The residue to notice on this target is an aspartate. It lies in a loop next to an alanine, and the strands that complete the site carry isoleucines, tyrosines and a pair of glutamates. A binder here has to satisfy a negative charge and cover greasy and aromatic surface at once. The target is a bacterial pyridoxamine 5'-phosphate oxidase family protein, and the binder is a minibinder of 89 residues.

Target: MMNLENYFTETKGTGIIASANREGEVNTAIFSRPHIAADGTMVFIMGDNRTHANLQANPHASFLFMEAAPGYRGSRFYLTKIAEEENDELVRELCRRCKEVNNPDSMRKRYVVYFYINKQLPLIGTEE
Starting binder: GVRPIELEKFEAKSEKELEKKVKKVIKKLKKEGFKGEESYFEFKPEGNQPIPLLEKEENGFKNVVIIGVKYNEKKKVFEVLVRLFKNED

Predicted complex (target, then binder):
């Protein structure tokens, strides 16, 4: 596994989380670059949005990250939500890049959501 | 919300020491009822190696332990962080 903490710190790009409700109805949303915790989990800050709602009933997600460079460079991550917490202090520490959570129009509820990385694939590849 | 709980934090100076110490942690957790895969106890911090994950379900809740491993280039050691994620309502 590459050093994802350094990768997301140093590499600009566009990130999209795909999630689904219990019936499999899919949603996609733009998210800022995640944080990688010392234990290797991928961490996102989320408010009360469709992505967070889906993850309450269905812990599976996909994160697509496309680098801000030509050639469709990036990665796809298969994720499983393993935990979340409400922690405003931690949100402030992590959230320097998190537009959705730092938006004053959000409902003030903010969640630190922890994901296990099941699999990482290149953005463009022969394997799904 | 529920915060992750640090169970253990330690260093290892070689891959052999790392493997031995991590296997002890996994064995202890399995005695406590956690289940997980053991297929990659030969840790190599580079590449596409799975991070050890162990689980135990109790009373409809899932407790998850993750054993994170990182190589510190300046100190020339592996740093290991064992965290428990409890999902209680």
């Amino acid at each position: 596994m590459m050093n994802l903490e350094n990768y997301f710190t140093e590499t600009k790009g566009t990130g999209i989380i795909a999630s689904a409700n219990r019936e499999g109805e899919v949603n996609t949303a733009i998210f800022s670059r995640p944080h990688i915790a010392a234990d290797g989990t991928m961490v996102f800050i989320m408010g009360d949005n469709r992505t967070h709602a889906n993850l309450q009933a269905n812990p599976h997600a996909s994160f697509l990250f496309m680098e801000a460079a030509p050639g469709y460079r990036g990665s796809r991550f298969y994720l499983t939500k393993i935990a979340e917490e409400e922690n405003d202090e931690l949100v402030r520490e992590l959230c320097r890049r998190c537009k959705e959570v730092n938006n004053p129009d959000s409902m003030r509820k903010r969640y630190v959501v922890y994901f296990y990385i099941n699999k990482q694939l290149p953005l463009i590849g022969t394997e799904e | 919300g529920v915060r992750p709980i640090e169970l253990e934090k330690f260093e290892a100076k070689s891959e052999k020491e790392l493997e031995k110490k991590v296997k002890k942690v996994i064995k202890k957790l399995k005695k406590e009822g956690f289940k997980g895969e053991e297929s990659y106890f030969e840790f190599k911090p580079e590449g596409n190696q799975p991070i050890p994950l162990l689980e135990k379900e109790e009373n409809g809740f899932k407790n998850v332990v993750i054993i994170g491993v990182k190589y510190n280039e300046k100190k020339k050691v592996f740093e290991v962080l064992v965290r428990l994620f409890k999902n209680e309502d």

The structures are computed models, and the direction of every change in binding is likewise a computed prediction that no measurement has confirmed.

The aspartate is D39 of the target. In the starting model, the binder's R83 forms a salt bridge with it, and the binder's I66 packs against D39 and I82. The binder's F85 covers I82, A83 and Y114, its L81 rests on A38, and its L53 lies against Y116. At the other end of the site, the binder's R3 pairs with E85 and its P4 meets Y114. This design is the first template.

The first mutant is N48E/R83D/F85N. With these edits introduced, the predicted affinity of the binder for the target falls sharply. In the template, R83 pairs with the target's D39, F85 packs on I82, A83 and Y114, and N48 only grazes M1. The mutant's model is too uncertain to give reliable new contacts. A likely reason is charge: D83 would put a second negative group near D39. The three edits came together, so their shares can't be separated, and the template stays.

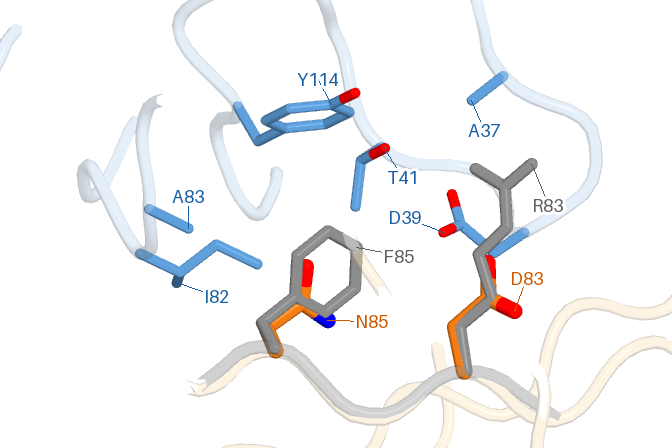
Close-up of R83D and F85N laid onto the earlier pose, with the old side chains gray, the new ones orange, and the target's A37, D39, T41, I82, A83 and Y114 blue. These views use one predicted model apiece and draw its polar contacts as dashes; the description keeps to bonds found in a majority of the models.

Next comes P4N/I66F/L81V. With this trio, the binder appears, in the prediction, to bind the target much less tightly. The template's P4 packs on the target's Y114, I66 on D39 and I82, and L81 on A38. Again the mutant has no dependable pose to compare. Phenylalanine is bulkier than isoleucine, so F66 may crowd its neighbors, though nothing isolates it from the other two edits. The template is kept.

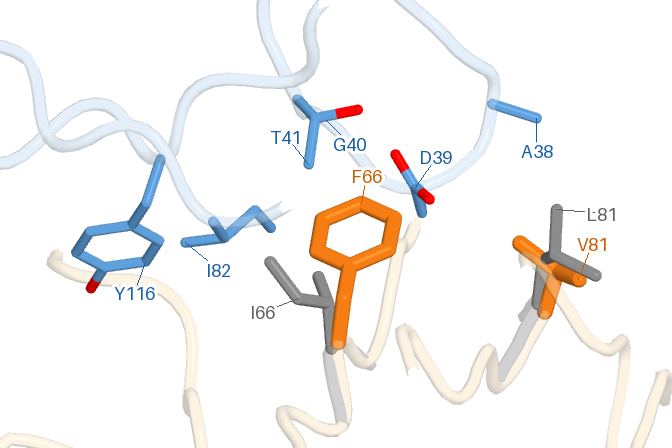
Close-up of I66F and L81V laid onto the earlier pose, with the target's A38, D39, G40, T41, I82 and Y116.

The next mutant is V2L/V64H/F85Y. Modeling suggests that, upon these edits, the binder gains affinity for the target, by a clear margin. Y85 keeps the contacts F85 had with the target's I82, A83 and Y114, and adds packing and hydrogen bonds to D39 and T41. H64 now packs on I82, which V64 only brushed, while L2 touches E84 and E85 as lightly as V2 did. The gain plausibly owes something to tyrosine, which keeps the aromatic ring and adds a polar hydroxyl near D39. All three edits carry forward into the new template.

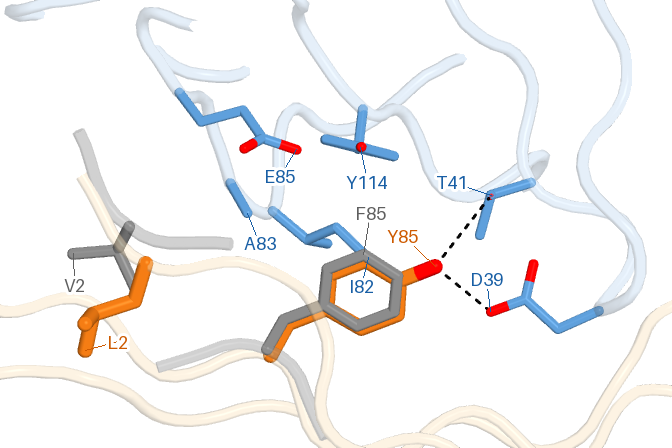
Close-up of V2L and F85Y, with the target's D39, T41, I82, A83, E85 and Y114.

L53I/G68K/R83K is tried on that template. With these edits introduced, the affinity of the binder for the target is predicted to fall steeply. Before the change, L53 packs on the target's Y116, G68 lies lightly against D39, and R83 holds its salt bridge to D39. The mutant's placement is not reliable enough to read. K83 keeps the positive charge, so loss of charge can't be the explanation. K68 does add a long side chain where glycine had none, which may be hard to accommodate. The template is unchanged.

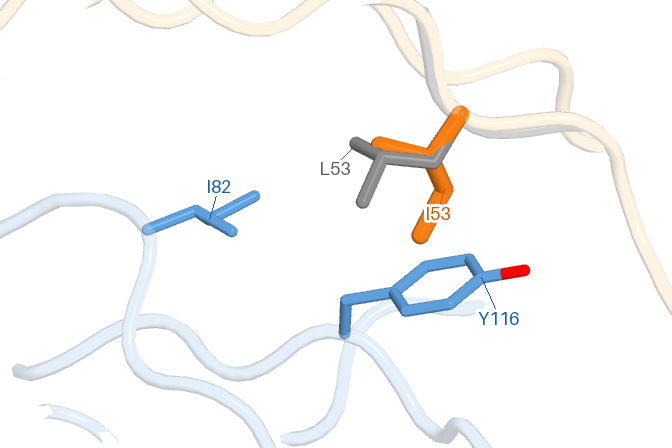
Close-up of L53I laid onto the earlier pose, with the target's I82 and Y116.

The next mutant is N48Y/I51W/L81Y. With these edits, the binder appears, by prediction, to bind the target about as tightly as before. Y48 packs on the target's I36 and G40, where N48 had only slight contacts elsewhere. W51 keeps its backbone hydrogen bond to Y116 but loses the packing I51 had there, and Y81 still covers A38 and D39. New contact at one position may offset lost packing at another. With no predicted gain, the edits are not carried forward.

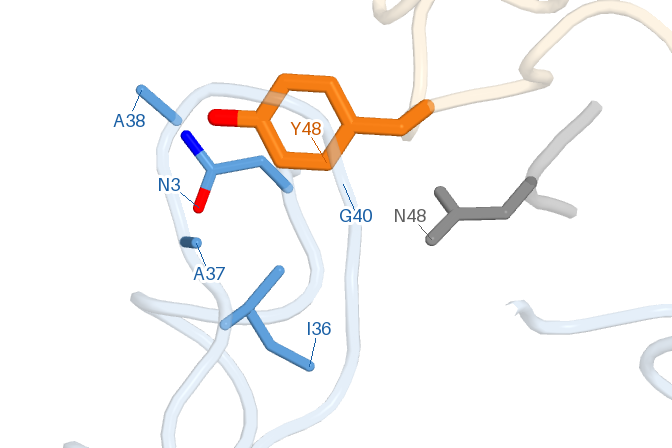
Close-up of N48Y, with the old binder laid onto the new pose and the target's N3, I36, A37, A38 and G40.

E42N/E46N/P52A follows. Modeling suggests that, upon these edits, the binder clearly gains affinity for the target. None of the three original residues has a steady contact with the target. Afterward, N42's side chain hydrogen-bonds to the backbone of Q120, A52's backbone bonds to Y116, and N46 lies near M1. The whole pose shifts: L2 now packs on A83, F41 on K119 and P50 on G40, while P4 loses Y114 and I51 loses its backbone bond to Y116. Because so much moves together, the contacts don't single out a cause. The mutant becomes the template.

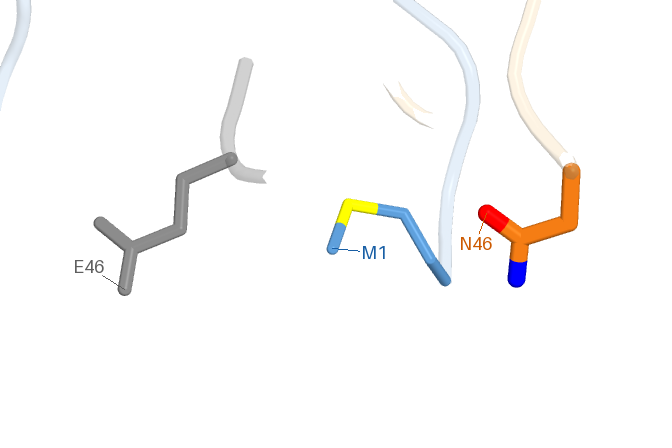
Close-up of E46N, with the old binder laid onto the new pose and the target's M1.

K44E/L53P/H64A is next. With these edits introduced, the predicted affinity of the binder for the target falls, plainly but not drastically. P53 keeps the target's Y116 but gives up T80 and I82. A64 only skims I82, where H64 packed and hydrogen-bonded to its backbone, and E44 loses K44's packing on M1. P4 regains Y114, yet L2 loses A83. Alanine is small and has no polar group to replace histidine's bond, a probable part of the loss. The template stands.

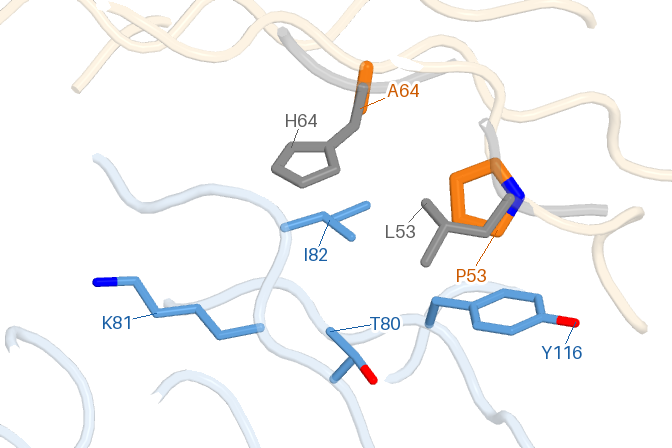
Close-up of L53P and H64A, with the target's T80, K81, I82 and Y116.

Then comes N48S/A52V/H64D. With this set, the binder appears, in the model, to bind the target less tightly, again by a plain margin. S48's side chain gains a hydrogen bond to the backbone of the target's A38, but V52 loses the backbone bond A52 made to Y116. D64 still packs on I82 without H64's bond to its backbone. N42 and F41 also lose their contacts with Q120 and K119. The new bond at S48 may simply not repay those losses. The template remains as it was.

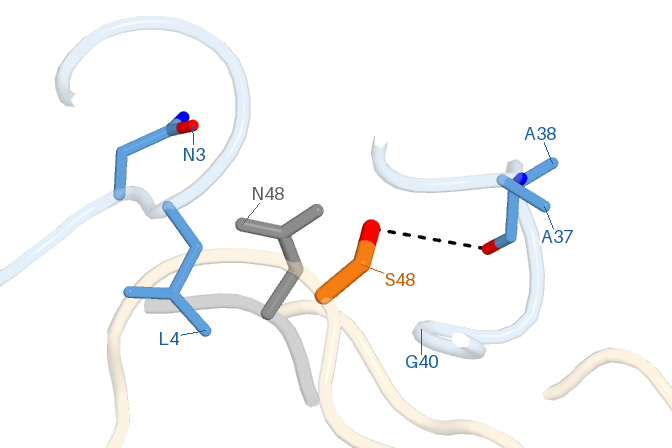
Close-up of N48S, with the target's N3, L4, A37, A38 and G40.

The following mutant is L2Q/R3K/Y85Q. Modeling suggests that, upon these edits, the binder loses much of its affinity for the target. Y85 had packed on the target's D39, I82, A83 and Y114 and hydrogen-bonded to D39; Q85 keeps only A83. Q2 loses L2's contact with A83, and K3 has no steady partner. Glutamine is polar and has no ring, so it likely covers this greasy, aromatic patch poorly. The edits are dropped.

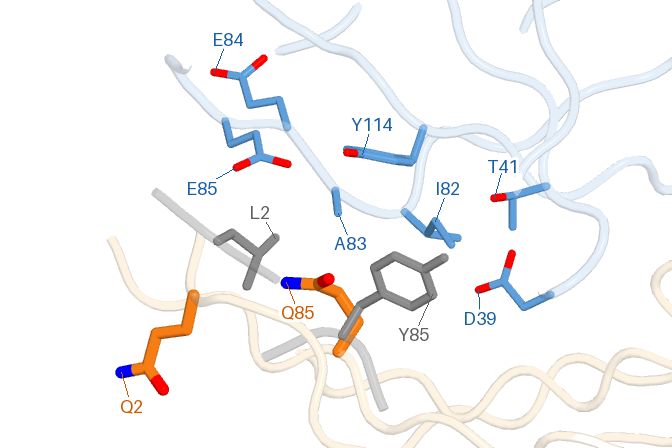
Close-up of L2Q and Y85Q, with the target's D39, T41, I82, A83, E84, E85 and Y114.

P4L/P45E/N48P is tried next. With these edits introduced, the affinity of the binder for the target is predicted to rise strongly. None of the three positions had a steady contact in the template. Now L4 packs on the target's Y114, P48 packs on A38, and E45 lightly meets M1 and M2. L2 also gains E85 and Y114, while F41 loses K119, N42 loses Q120 and L53 loses T80. Added greasy contact at Y114 and A38 is the likeliest reason, though the edits aren't separated. All three carry forward.

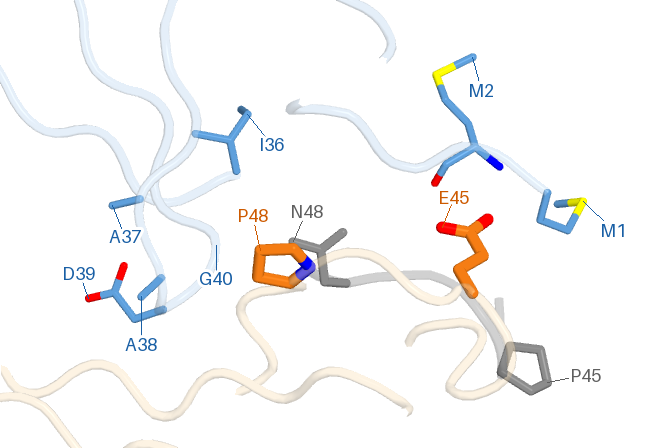
Close-up of P45E and N48P, with the target's M1, M2, I36, A37, A38, D39 and G40.

On this template comes P48E/A52G/G68R. With these edits, the binder appears, by prediction, to bind the target far less tightly. E48 gives up the packing on the target's A38 and only grazes N3. R68 gains packing on D39 and G40 and a side-chain hydrogen bond to the backbone of A38, while G52 touches Y116 as lightly as A52 did. The new arginine contacts evidently don't rescue the mutant. A charged glutamate is a poor replacement for a greasy contact, which may be part of the cost. The template holds.

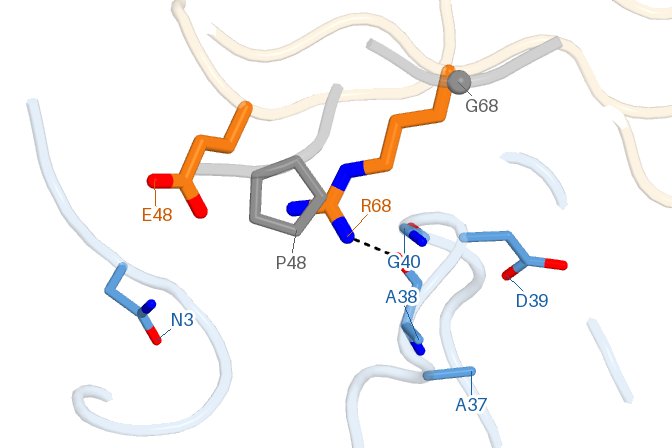
Close-up of P48E and G68R, with the old binder laid onto the new pose and the target's N3, A37, A38, D39 and G40.

L2Y/E45A/G47A is the next mutant. Modeling suggests that, upon these edits, the binder loses a great deal of affinity for the target. Y2 keeps the target's A83 and E85 but not Y114, and L4 loses Y114 too. A45 and A47 have no steady contact, and L53 and L81 lose their packing on I82 and D39. Tyrosine's larger ring may disturb the fit that L2 and L4 share, but the losses spread too widely to pin on one edit. The template is retained.

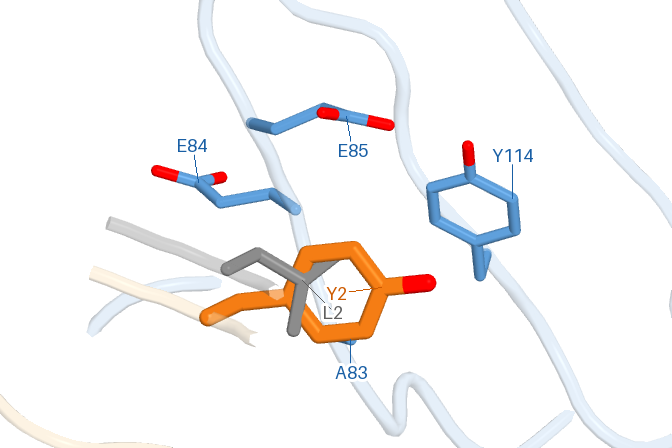
Close-up of L2Y, with the target's A83, E84, E85 and Y114.

L4F/P48D/R83Y comes next. With these edits introduced, the predicted affinity of the binder for the target drops heavily. The template has L4 on the target's Y114, P48 on A38 and R83 in its salt bridge with D39. The mutant's pose is too uncertain to show what replaces them. Y83 has no positive charge to offer D39, a reasonable suspect, but the other two edits may matter as much. Nothing is carried forward.

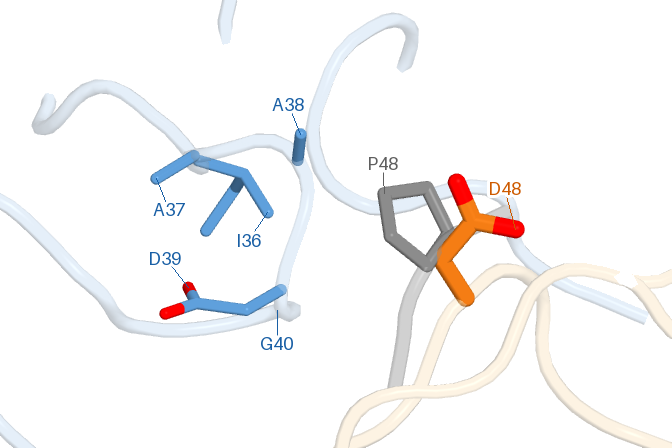
Close-up of P48D laid onto the earlier pose, with the target's I36, A37, A38, D39 and G40.

Now L2D/F41L/G47D. With this trio, the binder appears, in the prediction, to bind the target less tightly, a plain loss. D2 gains hydrogen bonds to the backbone of the target's E84, and D47 gains contacts with M1 and M2. However, D2 keeps only A83 of the packing L2 had on A83, E85 and Y114, and Y85 no longer packs on D39. A negative side chain near two glutamates is probably unfavorable, even with new hydrogen bonds. The template doesn't change.

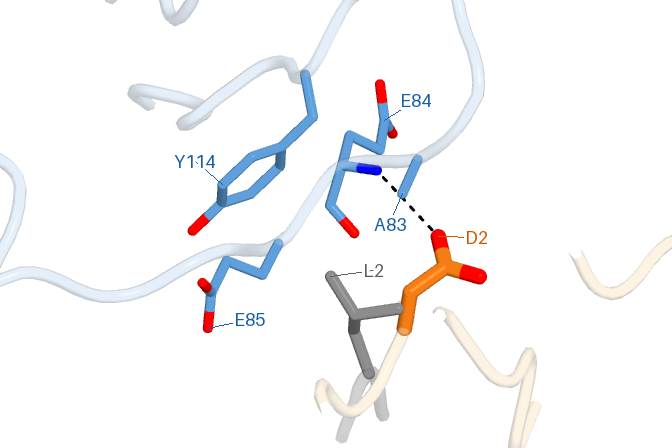
Close-up of L2D, with the target's A83, E84, E85 and Y114.

F41Q/P50Y/H64F is tried. Modeling suggests that, upon these edits, the binder loses affinity for the target by a wide margin. Y50 keeps the target's Y116 and I117 but loses G40. F64 still packs on I82 but loses H64's hydrogen bond to its backbone, and Q41 no longer brushes N118. Phenylalanine's side chain has no polar group for that bond, which likely contributes. The template is kept.

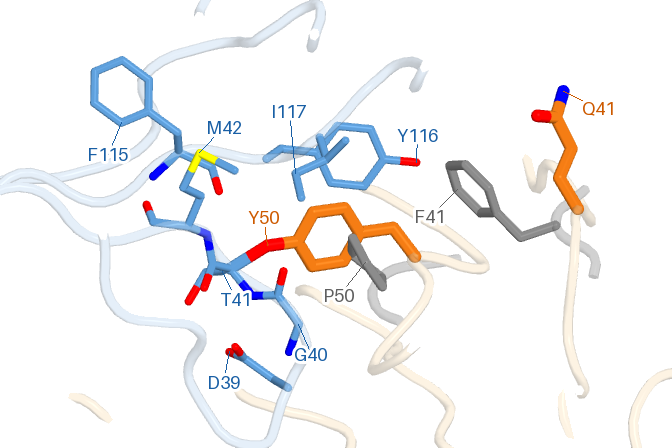
Close-up of F41Q and P50Y, with the target's D39, G40, T41, M42, F115, Y116 and I117.

Another mutant is F41Y/L53I/I66Y. With these edits introduced, the affinity of the binder for the target is predicted to fall severely. I53 keeps the target's Y116 but loses I82, and Y41 loses its faint touch on N118. Y66 packs on the same four residues as I66: D39, T41, I82 and Y116. Elsewhere, L2 loses E85 and Y114, and H64 loses its bond to I82. Tyrosine's extra bulk at 66 may push neighbors out of place, but its own contacts don't show this. The template stands.

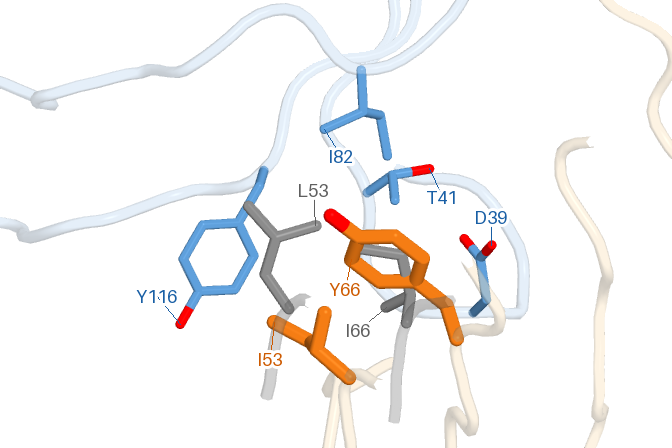
Close-up of L53I and I66Y, with the target's D39, T41, I82 and Y116.

The best design overall is therefore the P4L/P45E/N48P mutant, which also carries V2L/V64H/F85Y and E42N/E46N/P52A. It is predicted to bind far more tightly than the start, and its modelled interface is confident.

Final binder: GLRLIELEKFEAKSEKELEKKVKKVIKKLKKEGFKGEESYFNFKENGPQPIALLEKEENGFKNHVIIGVKYNEKKKVFEVLVRLYKNED

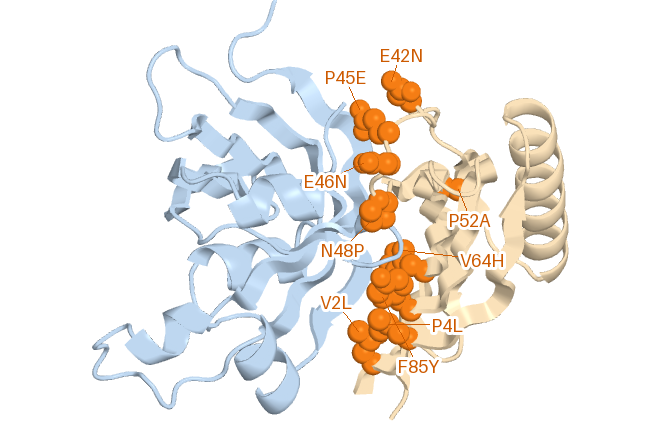
The whole final complex, with the target pale blue, the binder pale orange, and the side chains that differ from the start shown as orange spheres.

The predictions favor a binder that treats this site as a greasy, aromatic surface with one charge to answer. At 85 they favor tyrosine, which covers I82, A83 and Y114 and also reaches D39 and T41; both mutants with a polar, ringless residue there fare far worse. At 83 they favor arginine facing D39. Aspartate, lysine and tyrosine all appear in much weaker mutants, though never alone.

Leucines at 2 and 4 suit the patch around A83 and Y114, and polar or larger aromatic replacements there accompany losses. Leucine at 53 and isoleucine at 66 look best left alone: even the small change to I53 appears only in much weaker mutants, as do F66 and Y66. Position 81 is looser, since tyrosine is tolerated in a mutant that holds steady. At 64, histidine both packs on I82 and bonds to its backbone, and alanine, aspartate and phenylalanine each lose that bond in weaker mutants.

In the loop, proline at 48 goes with the largest gain, by resting on A38, while glutamate and aspartate there occur only in much weaker mutants. Long, positively charged side chains at 68 are also best avoided, even when they add contacts. Since every edit was tried in a group of three, these are preferences to test one at a time, not settled rules.